A tyrosine stands among a run of glutamates on one helix of a plasmid stabilization protein from unclassified Clostridium, the target here. It belongs to a mostly helical site that mixes hydrophobic and charged side chains, and the binder is an antibody Fv. All structures and binding outcomes below are computed, with no affinity measurements behind them.

Target sequence (possibly one domain of the protein): MAKNKYTIKYTETFVNQFNNILKYFIYKLQNKIAAENLYEEVIKEIEKRSEYPESFEKYNSKKKRKNTYYRIYVKNYTIFYTIKDNAMEVRRILSSRRNFDKLI

Starting Fv: VH: QVQLKQSGPGLVQPSQSLSITCTVSGFSLTSANVHWVRQSPGKGLEWLGVILSDDLTLYNTPFTSRLSINKDNSKSQVFFKMNSLQSNDTAIYYCARQAGLPPGGFDYWGQGTLVTVSA VL: DILLTQSPVILSVSPGERVSFSCRASQSKGKRLHWYQQRTNGSPRLLIKYASELADGIPSRFSGSGSGTDFTLSINSVESEDIADYYCQQASLTLTTFGAGTKLELK

This is the structural model for those sequences.
Amino acid sequence: MAKNKYTIKYTETFVNQFNNILKYFIYKLQNKIAAENLYEEVIKEIEKRSEYPESFEKYNSKKKRKNTYYRIYVKNYTIFYTIKDNAMEVRRILSSRRNFDKLI
Amino acid sequence: QVQLKQSGPGLVQPSQSLSITCTVSGFSLTSANVHWVRQSPGKGLEWLGVILSDDLTLYNTPFTSRLSINKDNSKSQVFFKMNSLQSNDTAIYYCARQAGLPPGGFDYWGQGTLVTVSA
Amino acid sequence: DILLTQSPVILSVSPGERVSFSCRASQSKGKRLHWYQQRTNGSPRLLIKYASELADGIPSRFSGSGSGTDFTLSINSVESEDIADYYCQQASLTLTTFGAGTKLELK
Repeated sequence: MAKNKYTIKYTETFVNQFNNILKYFIYKLQNKIAAENLYEEVIKEIEKRSEYPESFEKYNSKKKRKNTYYRIYVKNYTIFYTIKDNAMEVRRILSSRRNFDKLI
Repeated sequence: QVQLKQSGPGLVQPSQSLSITCTVSGFSLTSANVHWVRQSPGKGLEWLGVILSDDLTLYNTPFTSRLSINKDNSKSQVFFKMNSLQSNDTAIYYCARQAGLPPGGFDYWGQGTLVTVSA
Repeated sequence: DILLTQSPVILSVSPGERVSFSCRASQSKGKRLHWYQQRTNGSPRLLIKYASELADGIPSRFSGSGSGTDFTLSINSVESEDIADYYCQQASLTLTTFGAGTKLELK
């Protein structure tokens, strides 16, 4: 399977949500190691998904072509992204605990 | 257009404090992170720390005890202070803006402030 | 700590030649590596972000490649204005470090 180069774009909402999570680990929990590990794993999984972002459309497919919403699971968090043209737009990161149905 | 302009001293006596002001234009300090980096012949480029858009700071471990970064968002100024300078602190000190998601690259840099600590 | 080893220390080339700069990280960084150019008496200038993305305003003769531990900056046809020092930077959440640099000179 040929490797596609997708430009990764981050929405302001995602950046703020991710920063708030990381600041919580660094400043409230005083755990830079946990923050660094979470950061690295989230970025790594986003970068990995950007090589084959379209392969997951078949698992979630309802034959919709636009505004298809994809998910990445990292530890206790769910990352949401969309694909438009050659861009993977990372839109939100939320705790994977309960109440997903209310937040989505 | 984005600019970072630096002030501060050129010559510092041993054990004195260094203060540099970085005045920014073309962007808001409430929406960007500003880093400090120094450059010396012996150690090259060396990251010192960052002040985030919401005023939180992170310092490189060797500098934690003597480095303080603050800012005034309304004046578009970032303040760098380092205490207890020694001769090996002689360097060019830069402020720089972070592009994109942290830690991103530094897309705009100040002109640098040459700081010489007399032997 | 993550060490960045740049090689060679000096590259001597003629205008029009292709040149490549190496940066090796002591630990895997994915694509979180950036490249800078610094001309004499100038401030560093961001060239390549995230290993391979051209920064705004950078000529297309510059390119970056690599992932993990081995990264390459390339100039496909060197121009006289490219004479400078070149640095790689690894990015992590709580620490950023730079390589020692590679000097590009004519001849």

Numbering runs sequentially along each chain rather than by an antibody scheme. Antibody residues are marked heavy or light, and all others belong to the target.

In the starting model, heavy CDR-H2 meets K23 and Y27, while CDR-H3 covers a hydrophobic patch (Y10, F14, V15, F18) and reaches Y39, the tyrosine among the glutamates. Light CDR-L1 pairs with E40 and E47, and CDR-L3 hydrogen-bonds to E36. Each design is made from, and compared with, the best so far, called the incumbent.

## Design 1

Heavy L56I, in CDR-H2, lowers predicted affinity. The leucine packs against K23 and Y27, whereas the isoleucine variant cannot be placed reliably on the target. The two side chains are similarly hydrophobic, so branching next to the backbone may be the difficulty.

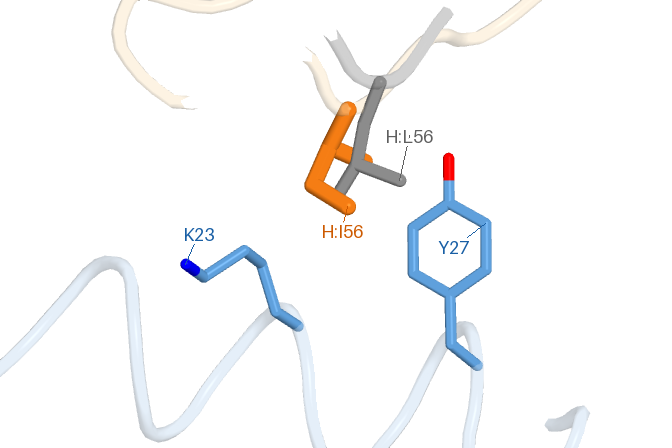
Heavy L56I beside K23 and Y27, with the old side chain gray, the new one orange and target residues blue. In every panel, a dashed line is a polar contact in that particular model; the text counts only contacts that most of the models share.

## Design 2

With heavy L52K, also in CDR-H2, computed binding is essentially unchanged. The leucine only grazes K23 and Y27, and the lysine grazes Y27 alone. Heavy D54 stops packing on K23, and heavy L101 leaves F14 and F18, at no apparent net cost. The starting Fv remains the incumbent.

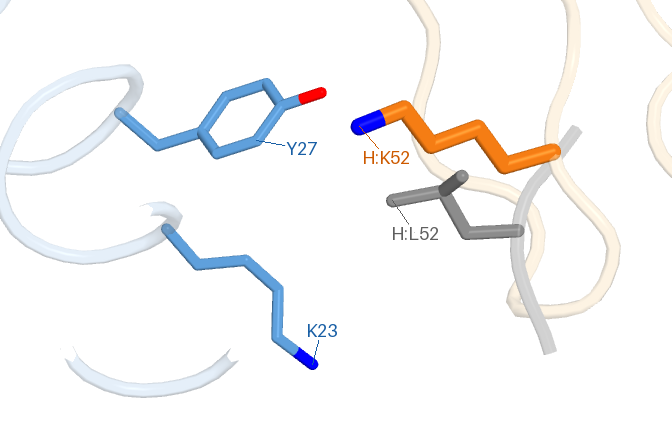
Heavy L52K near K23 and Y27.

## Design 3

Heavy L52P/light S92N is inferior by the score. Light S92, in CDR-L3, hydrogen-bonds to E36 in the incumbent, but the variant has no dependable binding geometry. Proline could distort CDR-H2, or asparagine could fit poorly against the glutamate.

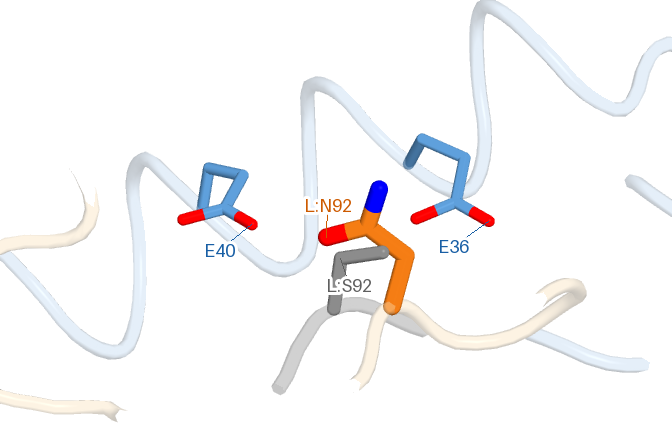
Light S92N with E36 and E40.

## Design 4

Heavy L58W brings a predicted loss. This CDR-H2 leucine lightly brushes I26, Y27 and K32, and with tryptophan the model finds no convincing complex. A large indole may not fit in the space available.

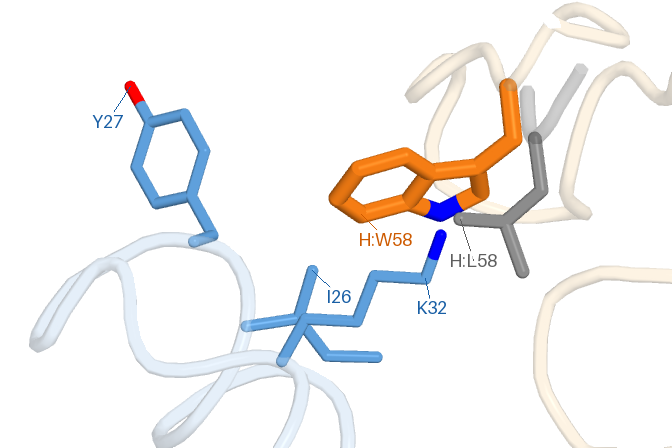
Heavy L58W near I26, Y27 and K32.

## Design 5

Heavy L52W/L56Q leaves predicted affinity about level, and the incumbent stays. The tryptophan packs on K23, which the old leucine only skimmed, while the glutamine keeps Y27 and gives up K23. One side chain seems to take over from the other. Across the interface, light S92 loses its hydrogen bond to E36.

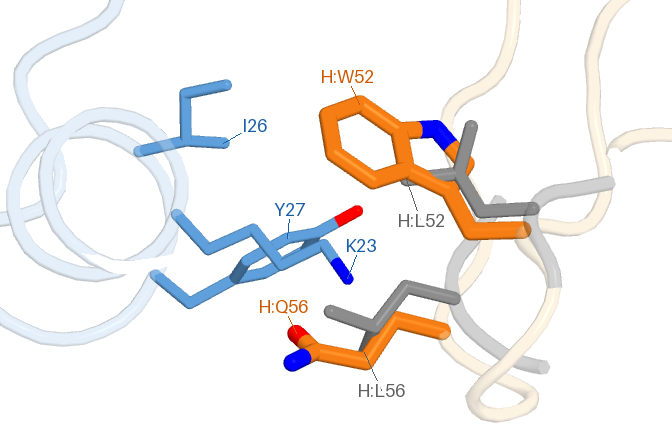
Heavy L52W/L56Q with K23, I26 and Y27.

## Design 6

Computed binding goes down with heavy L52N/L58Y. Both leucines make only glancing contact, yet replacing them leaves the Fv's placement uncertain. The result agrees with a dislike of aromatic bulk at heavy 58, although the asparagine may share responsibility.

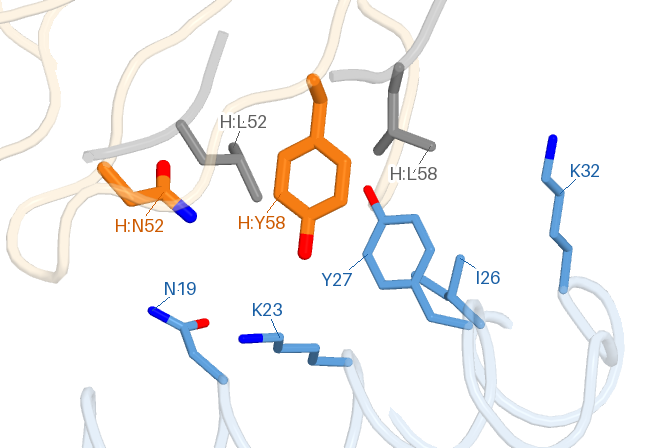
Heavy L52N/L58Y with N19, K23, I26, Y27 and K32.

## Design 7

For heavy L56R/L58I with light K31Y, predicted affinity is lower. No reliable complex emerges. The arginine would put positive charge near K23 in place of leucine packing, and the CDR-L1 tyrosine removes a lysine at the edge of E47. Either could be unfavorable, as could the isoleucine.

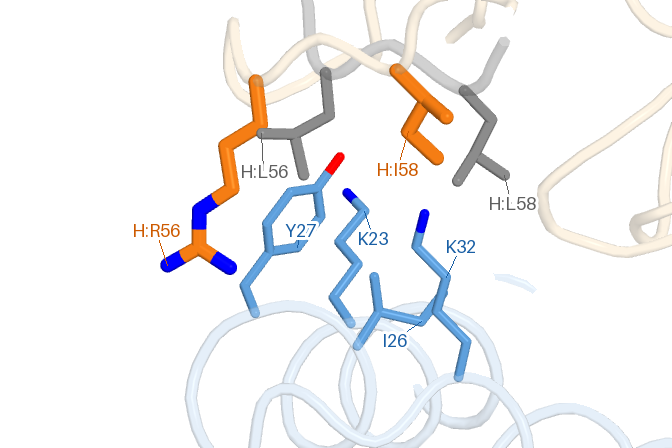
Heavy L56R/L58I with K23, I26, Y27 and K32.

## Design 8

Light R32K/L93F is a predicted loss. In CDR-L1, light R32 packs on Y39, E40 and I43 and forms salt bridges to E40 and E47. In CDR-L3, light L93 nestles among L22, I26, A35 and E36, its backbone hydrogen-bonded to E36. The variant yields no trustworthy arrangement. Lysine keeps the charge without arginine's broad guanidinium group, and phenylalanine may crowd the leucine's niche.

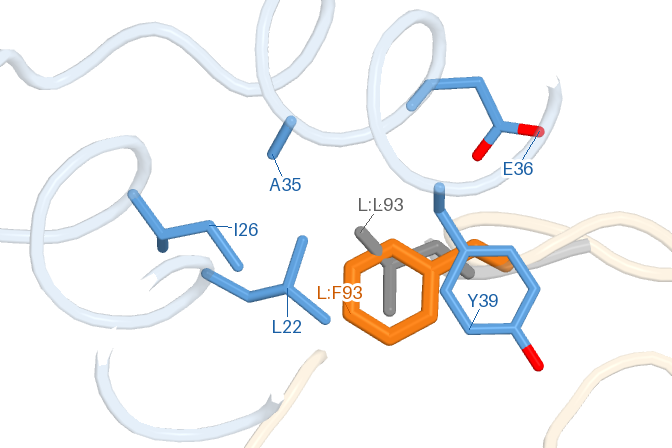
Light L93F among L22, I26, A35, E36 and Y39.

## Design 9

Heavy D54Y with light G30S/S92N is inferior by the score, and its placement is unresolved. Tyrosine cannot reproduce the CDR-H2 aspartate's salt bridge to K23. Light G30 has no lasting target contact but may help CDR-L1 bend, and the serine that bonds to E36 is also replaced, so several explanations remain open.

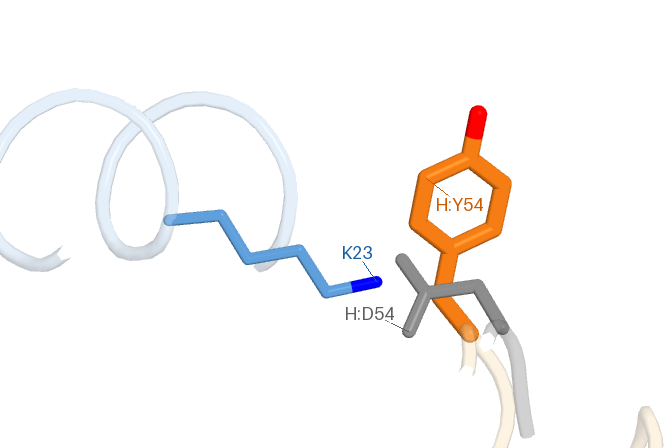
Heavy D54Y beside K23, with the variant laid onto the earlier design's pose.

## Design 10

Light A91I/S92N sends computed binding down. Light A91 makes no stable contact, but enlarging it could disturb CDR-L3, and the model again settles on no clear complex. Every design containing light S92N has fared this way, which casts suspicion on a mutation never tested alone.

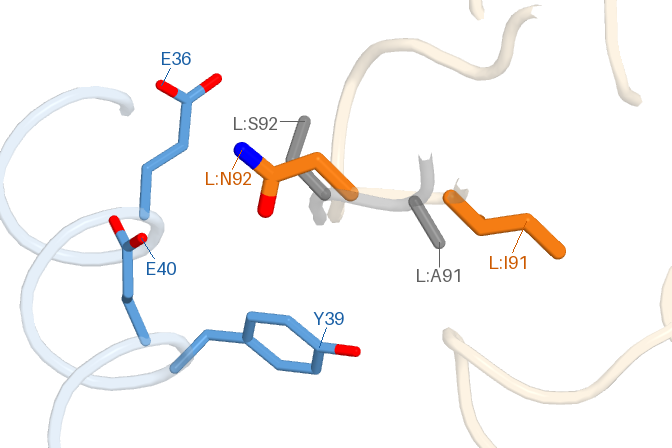
Light A91I/S92N with E36, Y39 and E40.

## Design 11

Heavy L56Y/G104M with light Y50N is a predicted gain and becomes the incumbent. The tyrosine packs on Y27, a plausible aromatic pairing, but loses the leucine's contact with K23. Heavy 104 in CDR-H3 and light 50 in CDR-L2 have no persistent target contact before or after.

Heavy L58 now packs on K32, while heavy D54 loses its packing on K23 and heavy L101 withdraws from F14 and F18. These contacts do not explain the gain, and no single mutation can be credited.

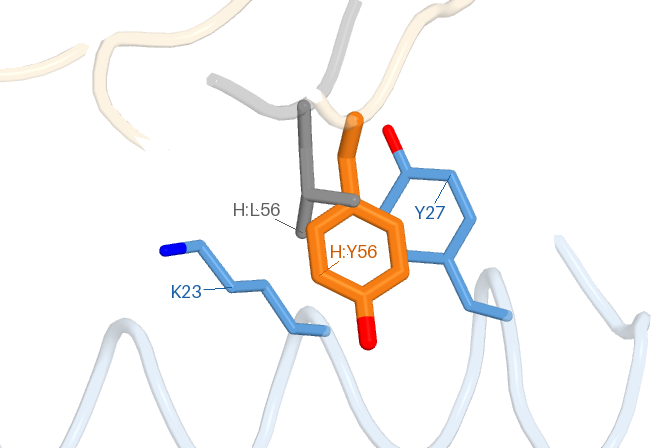
Heavy L56Y with K23 and Y27.

## Design 12

Predicted affinity is lower for heavy L52D/F106L with light K29I. The aspartate turns a glancing contact into a salt bridge with K23, while the CDR-L1 isoleucine gives up a salt bridge with E40. Heavy 106, in CDR-H3, stays off the target but might affect loop support.

Heavy S53 gains a hydrogen bond to K23, heavy L58 moves from K32 to Y27, and heavy L101 regains F14. The backbone hydrogen bond from heavy T57 to Y27 disappears. With so many exchanges, the cause is unclear.

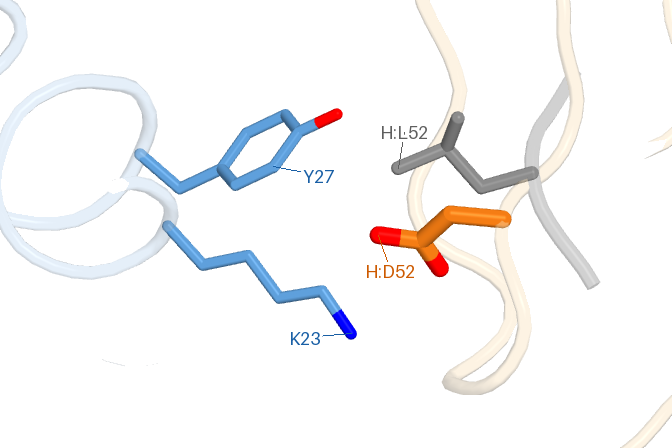
Heavy L52D with K23 and Y27.

## Design 13

Heavy P103A/light K29V is on a par with the incumbent by the score and is not kept. The CDR-H3 alanine packs on Y39 as the proline does, while the valine merely brushes E40, suggesting that the lysine's salt bridge is dispensable here.

The Fv shifts, with light R32 gaining a salt bridge to E36 and heavy L101 reaching F14. In exchange, heavy L58 leaves K32, and the backbone hydrogen bonds from heavy T57 to Y27 and from light T94 to E36 are lost.

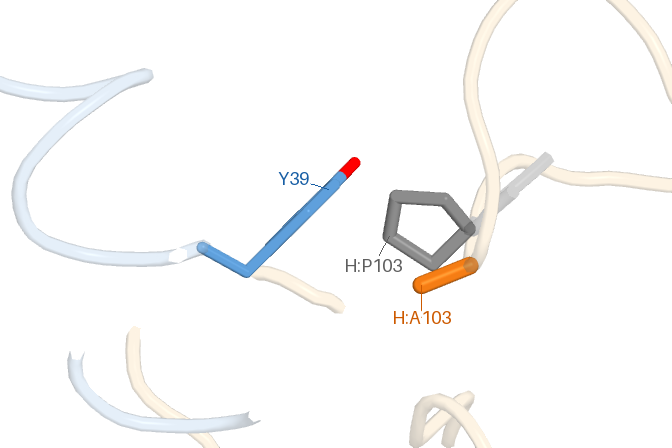
Heavy P103A beside Y39.

## Design 14

With heavy G100R/light T96F, computed binding goes up, and both mutations pass into the incumbent. Where the CDR-H3 glycine has no steady contact, arginine packs on V15 and hydrogen-bonds to N16, using both its aliphatic stem and its polar tip. Light 96, in CDR-L3, remains clear of the target.

Heavy D54 and heavy Y56 gain packing on K23, and heavy P103 on I43, while heavy L58 releases K32. The arginine offers the more direct explanation, but the phenylalanine could contribute indirectly.

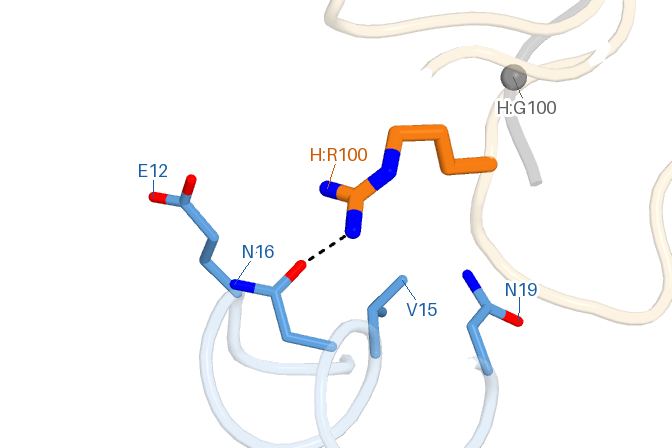
Heavy G100R with E12, V15, N16 and N19.

## Design 15

Heavy P103M/light N50F produces a large predicted loss. The proline's packing on I43 gives way to methionine and phenylalanine both lying against Y39, and the Fv moves.

Heavy P102 gains a backbone hydrogen bond to Y39, and light R32 a salt bridge to E36. However, light E53 comes close to the like-charged E47, heavy T57 loses its bond to Y27, and packing is lost between heavy D54 and K23 and between light K29 and E40. Added bulk around Y39 may force a poorer overall fit.

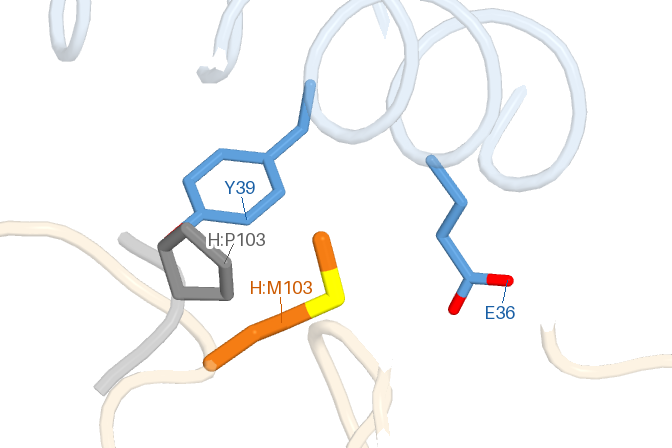
Heavy P103M with E36 and Y39, with the old binder laid onto the new pose.

## Design 16

Heavy L52D on its own raises predicted affinity and gives a new incumbent. The leucine has no sustained contact in this background, whereas the aspartate forms a salt bridge with K23. Heavy D54 loses its packing on that lysine but also pairs with its charge.

Charge complementarity is the likely reason for the gain. The loss in design 12 therefore probably reflects the accompanying mutations or the different background.

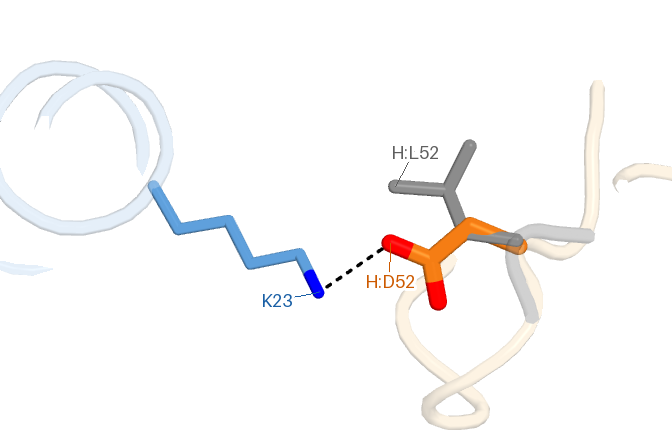
Heavy L52D beside K23.

## Design 17

Light T94K, in CDR-L3, is far inferior by the score. The threonine packs on I26, K32 and E36 and hydrogen-bonds to E36 through both backbone and side chain. Lysine retains only the packing on E36.

Heavy T57 also loses its bond to Y27, heavy P102 leaves F18, and light L93 leaves L22, while light K29 regains a salt bridge to E40. A short hydroxyl side chain in the right place apparently serves E36 better than a long cation, which might also be repelled by K32.

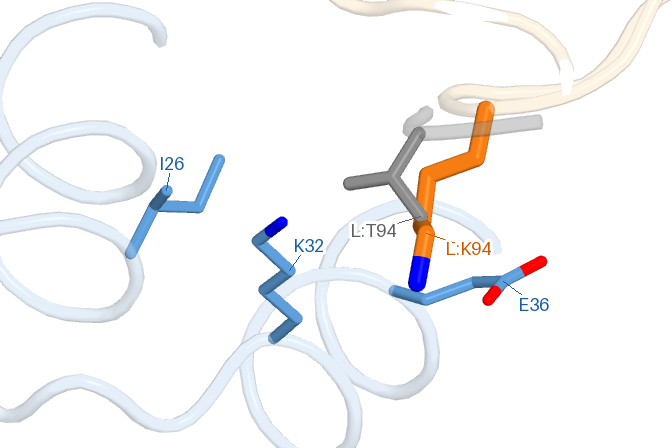
Light T94K with I26, K32 and E36.

## Design 18

Heavy D52S/L101F brings no appreciable predicted change, so the incumbent stands. Serine forfeits the salt bridge to K23, while the CDR-H3 phenylalanine extends the leucine's packing on Y10 and V15 to F14 and F18. Heavy P102 leaves F18 and I43, and heavy P103 trades I43 for Y39. Broader hydrophobic coverage may offset the lost charge pair, but the phenylalanine is not tested alone.

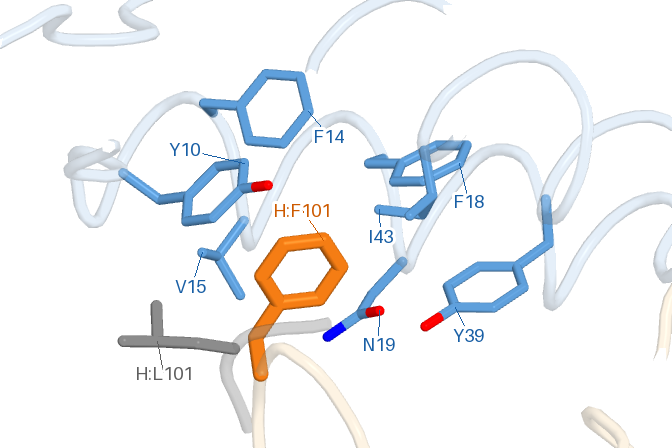
Heavy L101F with Y10, F14, V15, F18, N19, Y39 and I43.

## The resulting Fv

Design 16 is the best overall, carrying heavy L52D/L56Y/G100R/G104M and light Y50N/T96F. Its predicted affinity is far higher than that of the starting Fv, and its interface is modelled with moderate confidence.

Final Fv: VH: QVQLKQSGPGLVQPSQSLSITCTVSGFSLTSANVHWVRQSPGKGLEWLGVIDSDDYTLYNTPFTSRLSINKDNSKSQVFFKMNSLQSNDTAIYYCARQARLPPMGFDYWGQGTLVTVSA VL: DILLTQSPVILSVSPGERVSFSCRASQSKGKRLHWYQQRTNGSPRLLIKNASELADGIPSRFSGSGSGTDFTLSINSVESEDIADYYCQQASLTLFTFGAGTKLELK

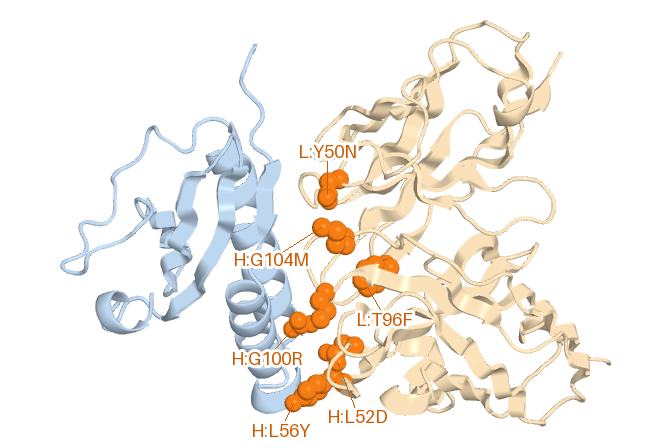
The whole final complex, with the target pale blue, the binder pale orange and side chains that differ from the start as orange spheres.

## What the target favors

On the heavy chain, the predictions favor aspartates at 52 and 54 to pair with K23, tyrosine at 56 against K23 and Y27, and a backbone hydrogen bond from heavy T57 to Y27. Heavy R100 reaches V15 and N16 and, in the final model, forms a salt bridge with E12. A hydrophobic side chain at heavy 101 covers Y10 and V15, and compact prolines at heavy 102 and 103 together cover F18, Y39 and I43. Of the retained mutations, only heavy L52D has a predicted benefit shown in isolation.

On the light chain, they favor keeping arginine at 32 for E40 and E47, leucine at 93 among L22, I26, A35 and Y39, and small hydroxyl side chains at 92 and 94 for E36.

The clearest predicted liabilities are lysine at light 94, tryptophan at heavy 58 and isoleucine at heavy 56. Evidence from combined mutations also argues against asparagine at light 92 and against enlarging heavy 103 and light 50 together beside Y39.